# Reshaping a nanobody against ribosomal protein bS6

Our target was bS6, a protein of the small ribosomal subunit, from the Microgenomates group. The site lay mostly across its beta strands, with neighbouring loops and part of a helix around them.

Here is the target sequence: MILFRAMRTYELVLILKNSLSEEKRKKLLESLKKTLGSLKVAKEEILGEKALAYPIKKEKSGYYYILSLEGETISLDFEKKLTVQEDILRHLVVRKK

And the starting nanobody: EVQLLESGGGEVQPGGSLRLSCAASGFTFRNYHMSWYRQAPGKQREWVSTILADPLERYAESVKGRFTISRDNAKNTLYLQMSSLRAEDTAVYYCAKSKNPNYVSTDEDSYDYWGQGTLVTVKP

Here is the predicted structure of the unmutated complex.
């Protein structure tokens, strides 16, 4: 059976420390984008500062991004980088189709 | 021990509404991301909606605008308000707890505990 190449879309929700400067947030995002492999960022939505329901890592608010990603798959290396990144309070990966 | 108990399923006419509940225990509920999945007869289980611990909600396209996920951290309860129900919404609905308090995905491997499910039947 021959399978055709599947194009997938994802949304990546990132909640960063609000205490980071704008420059540090941009550097972190650029660093993460470099580890996407075959995925490309189709859209970047900046939701900005939002209050948290409770403090996370002593932050009372987070800085929210939503990245729309297109390509084949999110690598395990990328997910590990998100998990260990101190400046990311939370993240969510949604596979849209 | 982690337990997730869904309730609120039943029979409803097309266009009707139901509110599902998922009572959670055995973990610090407010720290974890929670999701609803559903499985129609003969089909694979599919993602419906996720609510992050700091509430940001995401929805499958098939339910966006009709379903609302919410949580009550004081009651350790996850909710799914379903409106404008259609026959294709007929399924067993499951709540699921993320493995990790810091990240989650819509892959089922992202969840370590699942409820037993509650049946929603939308009559033809």
């Amino acid at each position: 059976m021959i399978l055709f190449r599947a194009m997938r879309t994802y949304e990546l929700v990132l909640i960063l420390k609000n205490s980071l400067s704008e420059e540090k947030r941009k550097k972190l995002l650029e660093s993460l984008k470099k580890t996407l492999g075959s995925l490309k960022v189709a859209k970047e939505e900046i939701l900005g500062e939002k209050a948290l329901a409770y403090p996370i890592k002593k932050e009372k608010s987070g800085y929210y991004y939503i990245l729309s990603l297109e390509g084949e798959t999110i690598s395990l290396d990328f997910e590990k980088k998100l998990t260990v990144q101190e400046d990311i309070l939370r993240h969510l990966v949604v596979r849209k189709k | 021990e982690v337990q997730l108990l869904e309730s609120g399923g039943g029979e409803v006419q097309p266009g009707g509404s139901l509110r599902l509940s998922c009572a959670a225990s055995g973990f610090t509920f407010r720290n974890y991301h929670m999701s609803w999945y559903r499985q129609a007869p003969g089909k694979q289980r599919e993602w419906v909606s996720t609510i992050l611990a700091d509430p940001l909600e995401r929805y499958a396209e098939s339910v966006k605008g009709r379903f609302t996920i919410s949580r009550d951290n004081a009651k350790n309860t996850l909710y799914l308000q379903m409106s404008s129900l259609r026959a294709e919404d007929t399924a067993v609905y499951y709540c699921a707890k993320s493995k990790n308090p810091n990240y989650v995905s819509t892959d089922e491997d992202s969840y370590d505990y699942w409820g037993q499910g509650t049946l929603v039947t939308v009559k033809p």

Numbering runs sequentially along each chain, without an antibody scheme. Every structure and every effect on binding was computed with a model, not measured.

At the start, the binder's CDR3 loop paired backbone to backbone with the target strand bearing His91 and Val93. CDR2 lay across the sheet, and CDR1 sat by target Tyr54 and Arg90. Each trial was built on the running best and compared with it.

## Asn31→Ser/Val104→Tyr

In CDR1, Asn31 grazed target Tyr54 and Arg90. In CDR3, Val104 rested on target Leu92 and made backbone hydrogen bonds with His91 and Val93. The modelled interface deteriorated.

Ser31 gained a backbone bond to target Arg90, but Tyr104 lost the strand pairing, and binder Asp54 lost its salt bridge to Arg90. The bulky ring may have pushed the backbones apart.

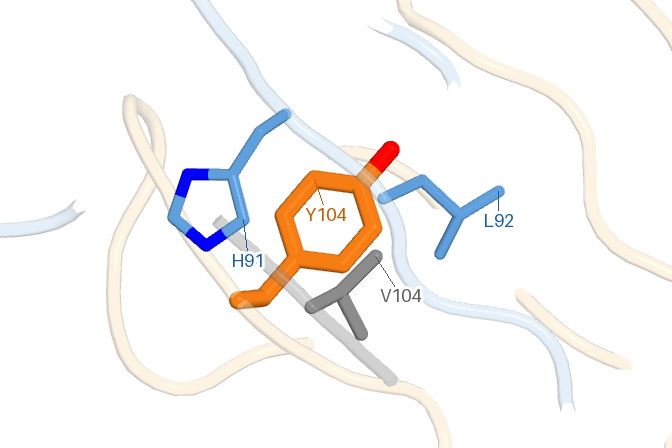
Val104→Tyr, with the old side chain gray, the new one orange, and target His91 and Leu92 blue. The close-ups each come from a single predicted structure, whose polar contacts are dashed; a bond that most other predictions lack is treated as absent in the text.

## Pro55→Tyr/Leu56→Gln

Both changes fell in CDR2, where Pro55 had no lasting contact and Leu56 lay against target Val13 and Tyr64. The modelled interface deteriorated sharply.

The binder could not be placed reliably. Losing proline's rigidity or putting a polar amide on a hydrophobic patch might each explain that.

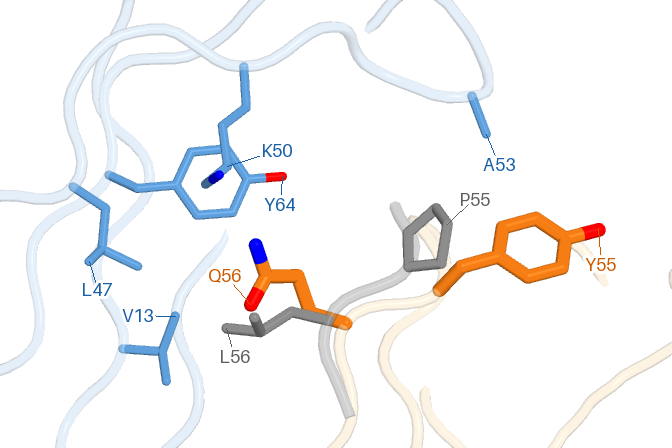
Pro55→Tyr/Leu56→Gln, with target Val13, Leu47 and Tyr64.

## Leu52→Phe/Ser105→Gly

Leu52 in CDR2 touched target Leu92, and Ser105 in CDR3 touched target Val93. With this pair, the modelled interface deteriorated.

Phe52 reached target Val13 as well, while Gly105 only brushed the strand. Glycine may have loosened CDR3, or the ring may have fitted poorly despite its reach.

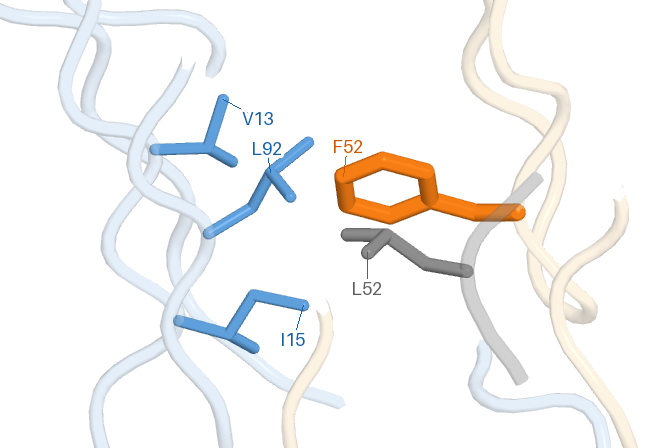
Leu52→Phe beside target Val13, Ile15 and Leu92.

## Thr50→Ala/Arg58→Lys

In CDR2, Thr50 skimmed target Leu92, while Arg58 formed a salt bridge with target Glu11 and leaned on Leu92 and Val94. Here the modelled interface deteriorated.

Lys58 kept the bridge, but neither new residue held Leu92, and binder Tyr59 lost its backbone bond to target Lys96. Preserving charge was apparently not enough.

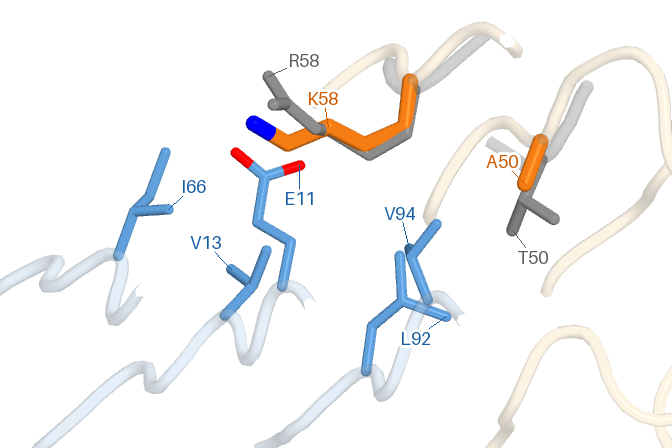
Thr50→Ala/Arg58→Lys near target Glu11, Leu92 and Val94.

## Pro101→Tyr/Ser105→Met

Within CDR3, Pro101 bonded through its backbone to target Arg90, and Ser105 met target Val93. The changes made the modelled interface deteriorate.

Tyr101 kept the bond, Met105 added contact with target Glu79, and binder His33 gained a hydrogen bond to Arg90. These contacts do not explain the decline.

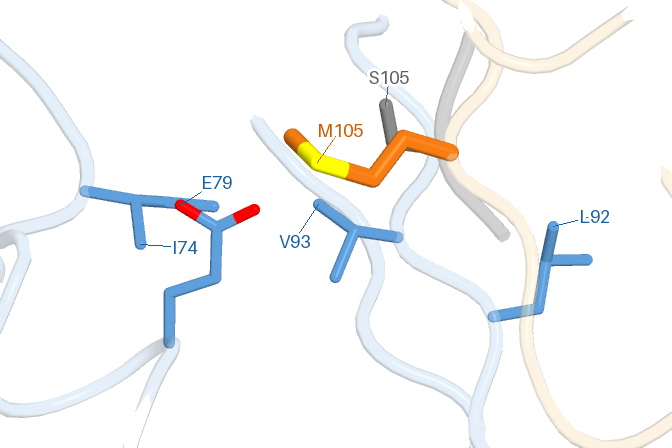
Ser105→Met with target Ile74, Glu79 and Val93.

## His33→Tyr/Arg58→Ser

His33 in CDR1 lay against target Arg90, while binder Arg58 engaged target Glu11, Leu92 and Val94. The modelled interface deteriorated.

The pose was too uncertain to read contacts from. Serine, short and neutral, cannot replace arginine's salt bridge, which plausibly contributed.

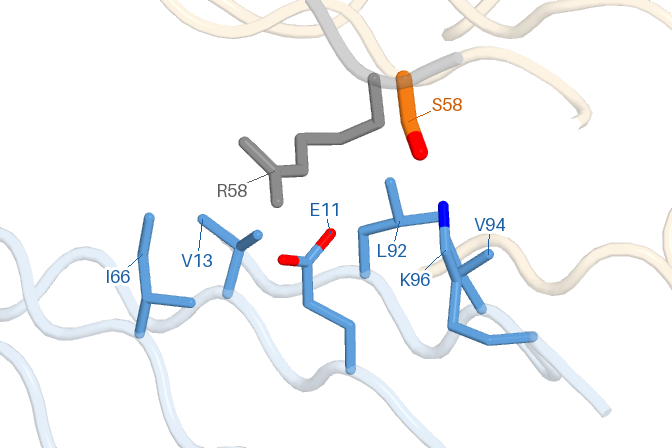
Arg58→Ser with target Glu11, Leu92 and Val94.

## Tyr103→Ile/Ser105→Pro

Along CDR3, Tyr103 rested on target His91 and Ser105 on target Val93. A large deterioration of the modelled interface followed.

No dependable pose emerged. Proline lacks an amide hydrogen and restricts the backbone, so it may have disrupted the paired strand, though losing the aromatic ring could also have mattered.

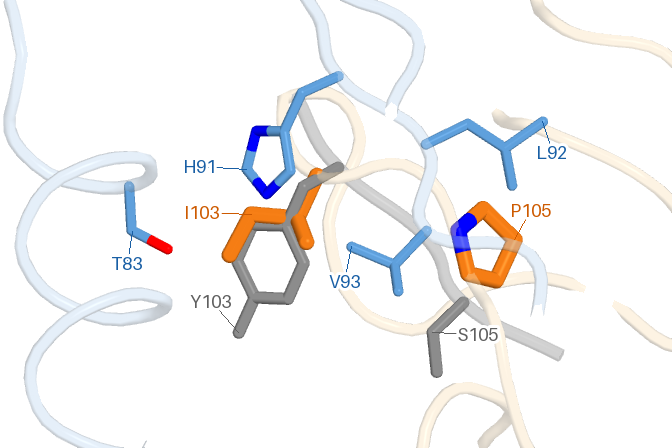
Tyr103→Ile/Ser105→Pro laid onto the earlier design's pose, with target Thr83, His91 and Val93.

## Asp54→Ile/Ser105→Ile

Asp54 in CDR2 touched target Leu52, bonded to the backbone of Ala53 and formed a salt bridge with Arg90. Binder Ser105 contacted target Val93. With isoleucine at both positions, the modelled interface deteriorated.

Ile54 lay against target Ile15 and Arg90, Ile105 stayed on Val93, and binder Asn102 gained a bond to Arg90. That probably failed to repay the loss of aspartate's polar interactions.

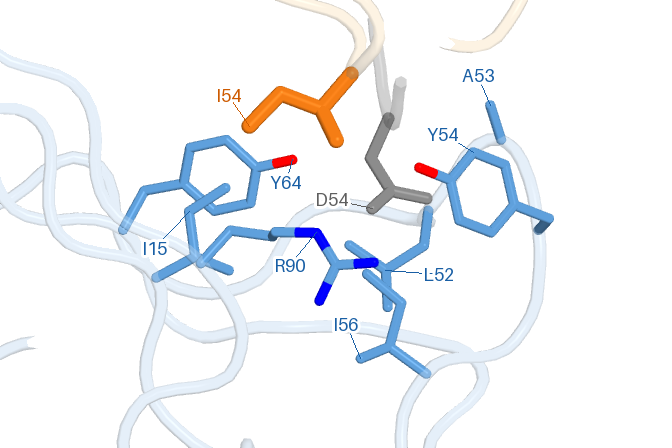
Asp54→Ile among target Ile15, Leu52, Ala53 and Arg90.

## Leu52→Phe/Ser105→Tyr

Binder Leu52 sat on target Leu92, and binder Ser105 on target Val93. The modelled interface deteriorated when both became aromatic.

Phe52 added target Val13 and Ile15, and Tyr105 added target Ile74 and Glu79, but binder Tyr59 lost its bond to target Lys96. The extra bulk may have shifted the binder.

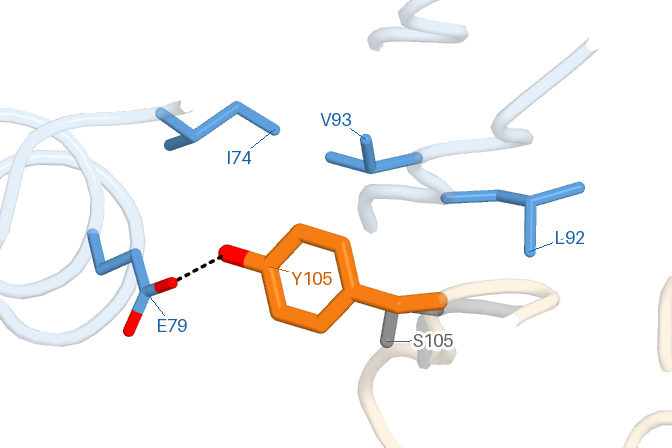
Ser105→Tyr beside target Ile74, Glu79 and Val93.

## Val104→Ala/Thr106→Phe

Both CDR3 residues paired with the target strand. Val104 also touched target Leu92, while Thr106 touched target Val94 and bonded to the backbone of Arg95. The modelled interface improved, and this design replaced the start as the running best.

The strand pairing survived, although these positions gave up Leu92 and Arg95, and binder Arg58 left Val94. Phe106 settled against target Tyr10, Val93 and Val94, and binder Ser105 gained a hydrogen bond to target Glu79. Covering that hydrophobic surface probably helped, but alanine's share was not separated out.

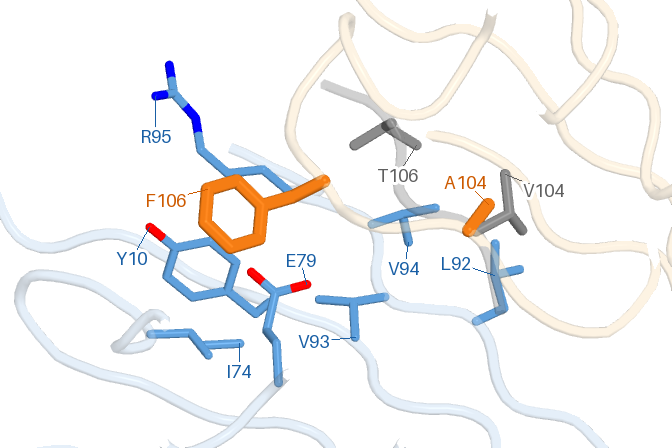
Val104→Ala/Thr106→Phe with target Tyr10, Leu92, Val93 and Val94.

## Asn31→Ser/His33→Phe

In CDR1 of the running best, Asn31 lay against target Tyr54 and His33 against target Arg90. The modelled interface improved, so both changes were carried forward.

Ser31 added a backbone bond to Tyr54, and Phe33 spanned target Arg90 and Leu92. Binder Asn102 gained a bond to Arg90, while binder Leu56 lost touch with target Leu47. A nonpolar ring plausibly suited leucine and arginine's hydrocarbon stem. Ser31 had earlier accompanied a decline alongside Tyr104, so its own effect remained unclear.

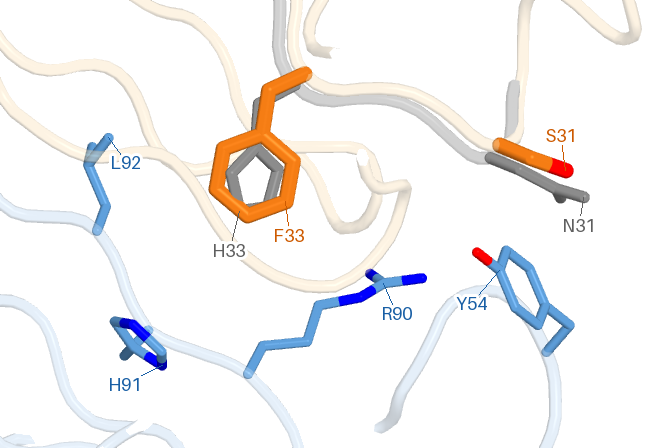
Asn31→Ser/His33→Phe near target Tyr54, Arg90 and Leu92.

## Leu56→Pro/Phe106→Gly

Binder Leu56 touched target Val13 and Tyr64, while Phe106 now covered target Tyr10, Ile74, Val93 and Val94. This time the modelled interface deteriorated.

Pro56 kept its neighbours and added target Ile66. Gly106 retained only the backbone bond to Val93, and binder Asn102 let go of target Arg90. Uncovering the hydrophobic patch was the likely cost.

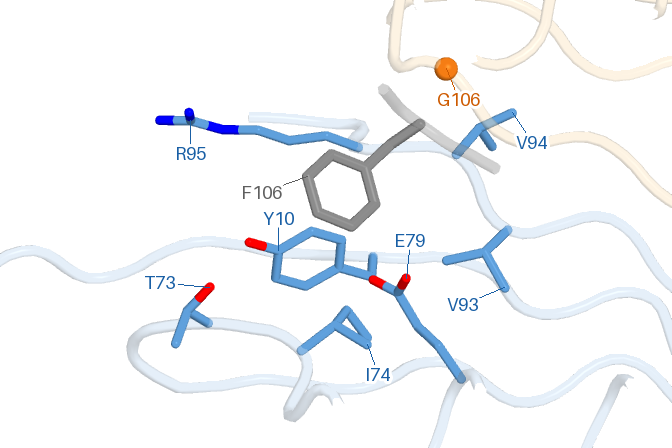
Phe106→Gly with target Tyr10, Ile74, Val93 and Val94.

## Arg30→Pro/Leu52→Tyr

Binder Arg30, in CDR1, now only grazed target Tyr54, and binder Leu52 lightly touched target Val13, Ile15 and Leu92. Replacing them made the modelled interface deteriorate.

Pro30 stayed peripheral. Tyr52 bonded to target Arg90, but binder Asn102 no longer rested against that arginine, and binder Ser105 lost its bond to target Glu79. As with phenylalanine, a ring at 52 may have disturbed the fit elsewhere.

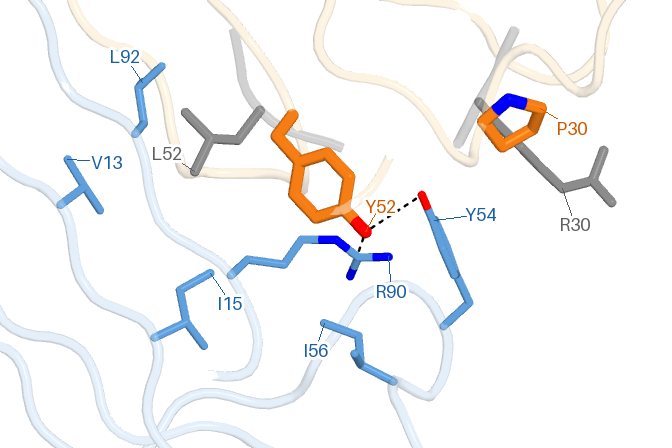
Arg30→Pro/Leu52→Tyr with target Tyr54, Arg90 and Leu92.

## Glu57→Ile/Phe106→Gly

Glu57 in CDR2 had no persistent target partner, and binder Phe106 occupied the patch around target Tyr10. The modelled interface deteriorated severely.

Ile57 found no partner either, and Gly106 kept just its backbone bond. CDR2 made new contacts through Leu52 and Pro55, but binder Asp54 lost target Leu52 and Ala53, and binder Phe33 lost target Arg90. Gly106 had fared less badly alongside Pro56, so a rearranged CDR2 may have compounded the missing ring.

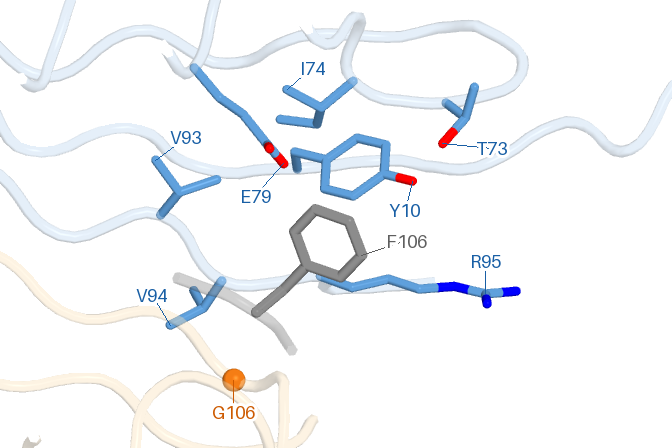
Phe106→Gly beside target Tyr10, Ile74 and Val93.

## Ala104→Tyr/Ser105→Pro

Binder Ala104 paired with the backbone of target His91 and Val93, and Ser105 bonded to target Glu79. The modelled interface deteriorated greatly.

The binder's position was left uncertain. Each substitution had appeared in an earlier decline, consistent with a paired strand that tolerated neither bulk at 104 nor proline at 105.

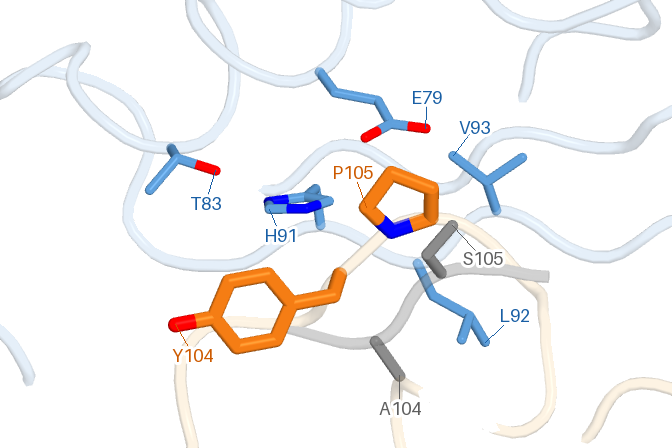
Ala104→Tyr/Ser105→Pro with target Glu79, His91 and Val93.

## Tyr103→Trp/Ser105→Lys

Binder Tyr103 lay against target Thr83 and His91, while Ser105 held its bond to target Glu79. With these larger residues, the modelled interface deteriorated.

Trp103 kept the same partners, and Lys105 formed a salt bridge with Glu79. The contacts leave this result unexplained.

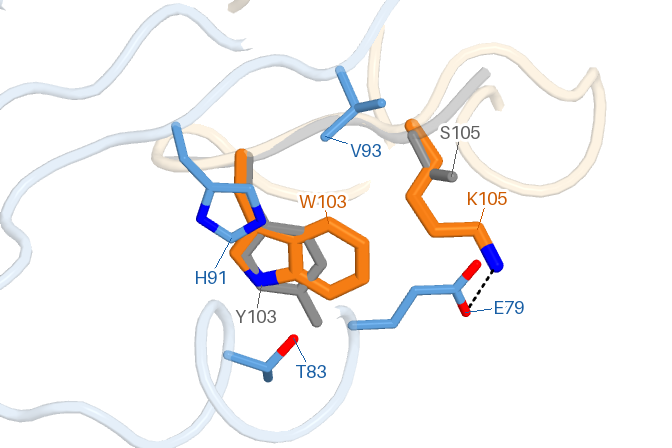
Tyr103→Trp/Ser105→Lys near target Glu79, Thr83 and His91.

## The design and its target

The overall best carried Asn31→Ser/His33→Phe/Val104→Ala/Thr106→Phe. Its modelled interface was confidently predicted and greatly improved over the start.

Its sequence was: EVQLLESGGGEVQPGGSLRLSCAASGFTFRSYFMSWYRQAPGKQREWVSTILADPLERYAESVKGRFTISRDNAKNTLYLQMSSLRAEDTAVYYCAKSKNPNYASFDEDSYDYWGQGTLVTVKP

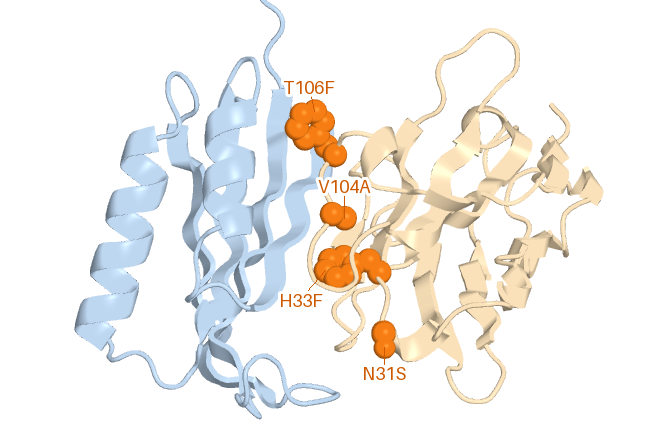
The final complex, with the target pale blue, the binder pale orange and the changed side chains as orange spheres.

So what did this target want? Changes always came in pairs, so preferences at single positions are inferences.

The predictions favored a CDR3 that paired with target His91 and Val93 through the backbone of binder positions 102, 104 and 106. They favored tyrosine at 103, a small residue at 104, serine at 105 facing target Glu79, and phenylalanine at 106 over the patch around target Tyr10. In CDR1, they favored serine at 31 beside target Tyr54, together with phenylalanine at 33 against target Arg90 and Leu92. In CDR2, they favored keeping Asp54 and Arg58 opposite target Arg90 and Glu11, with hydrophobic Leu56 on target Val13 and Tyr64.

They argued against rings at binder positions 52 and 104, proline at 105 and glycine at 106. Above all, they favored additions that left the strand pairing and salt bridges intact.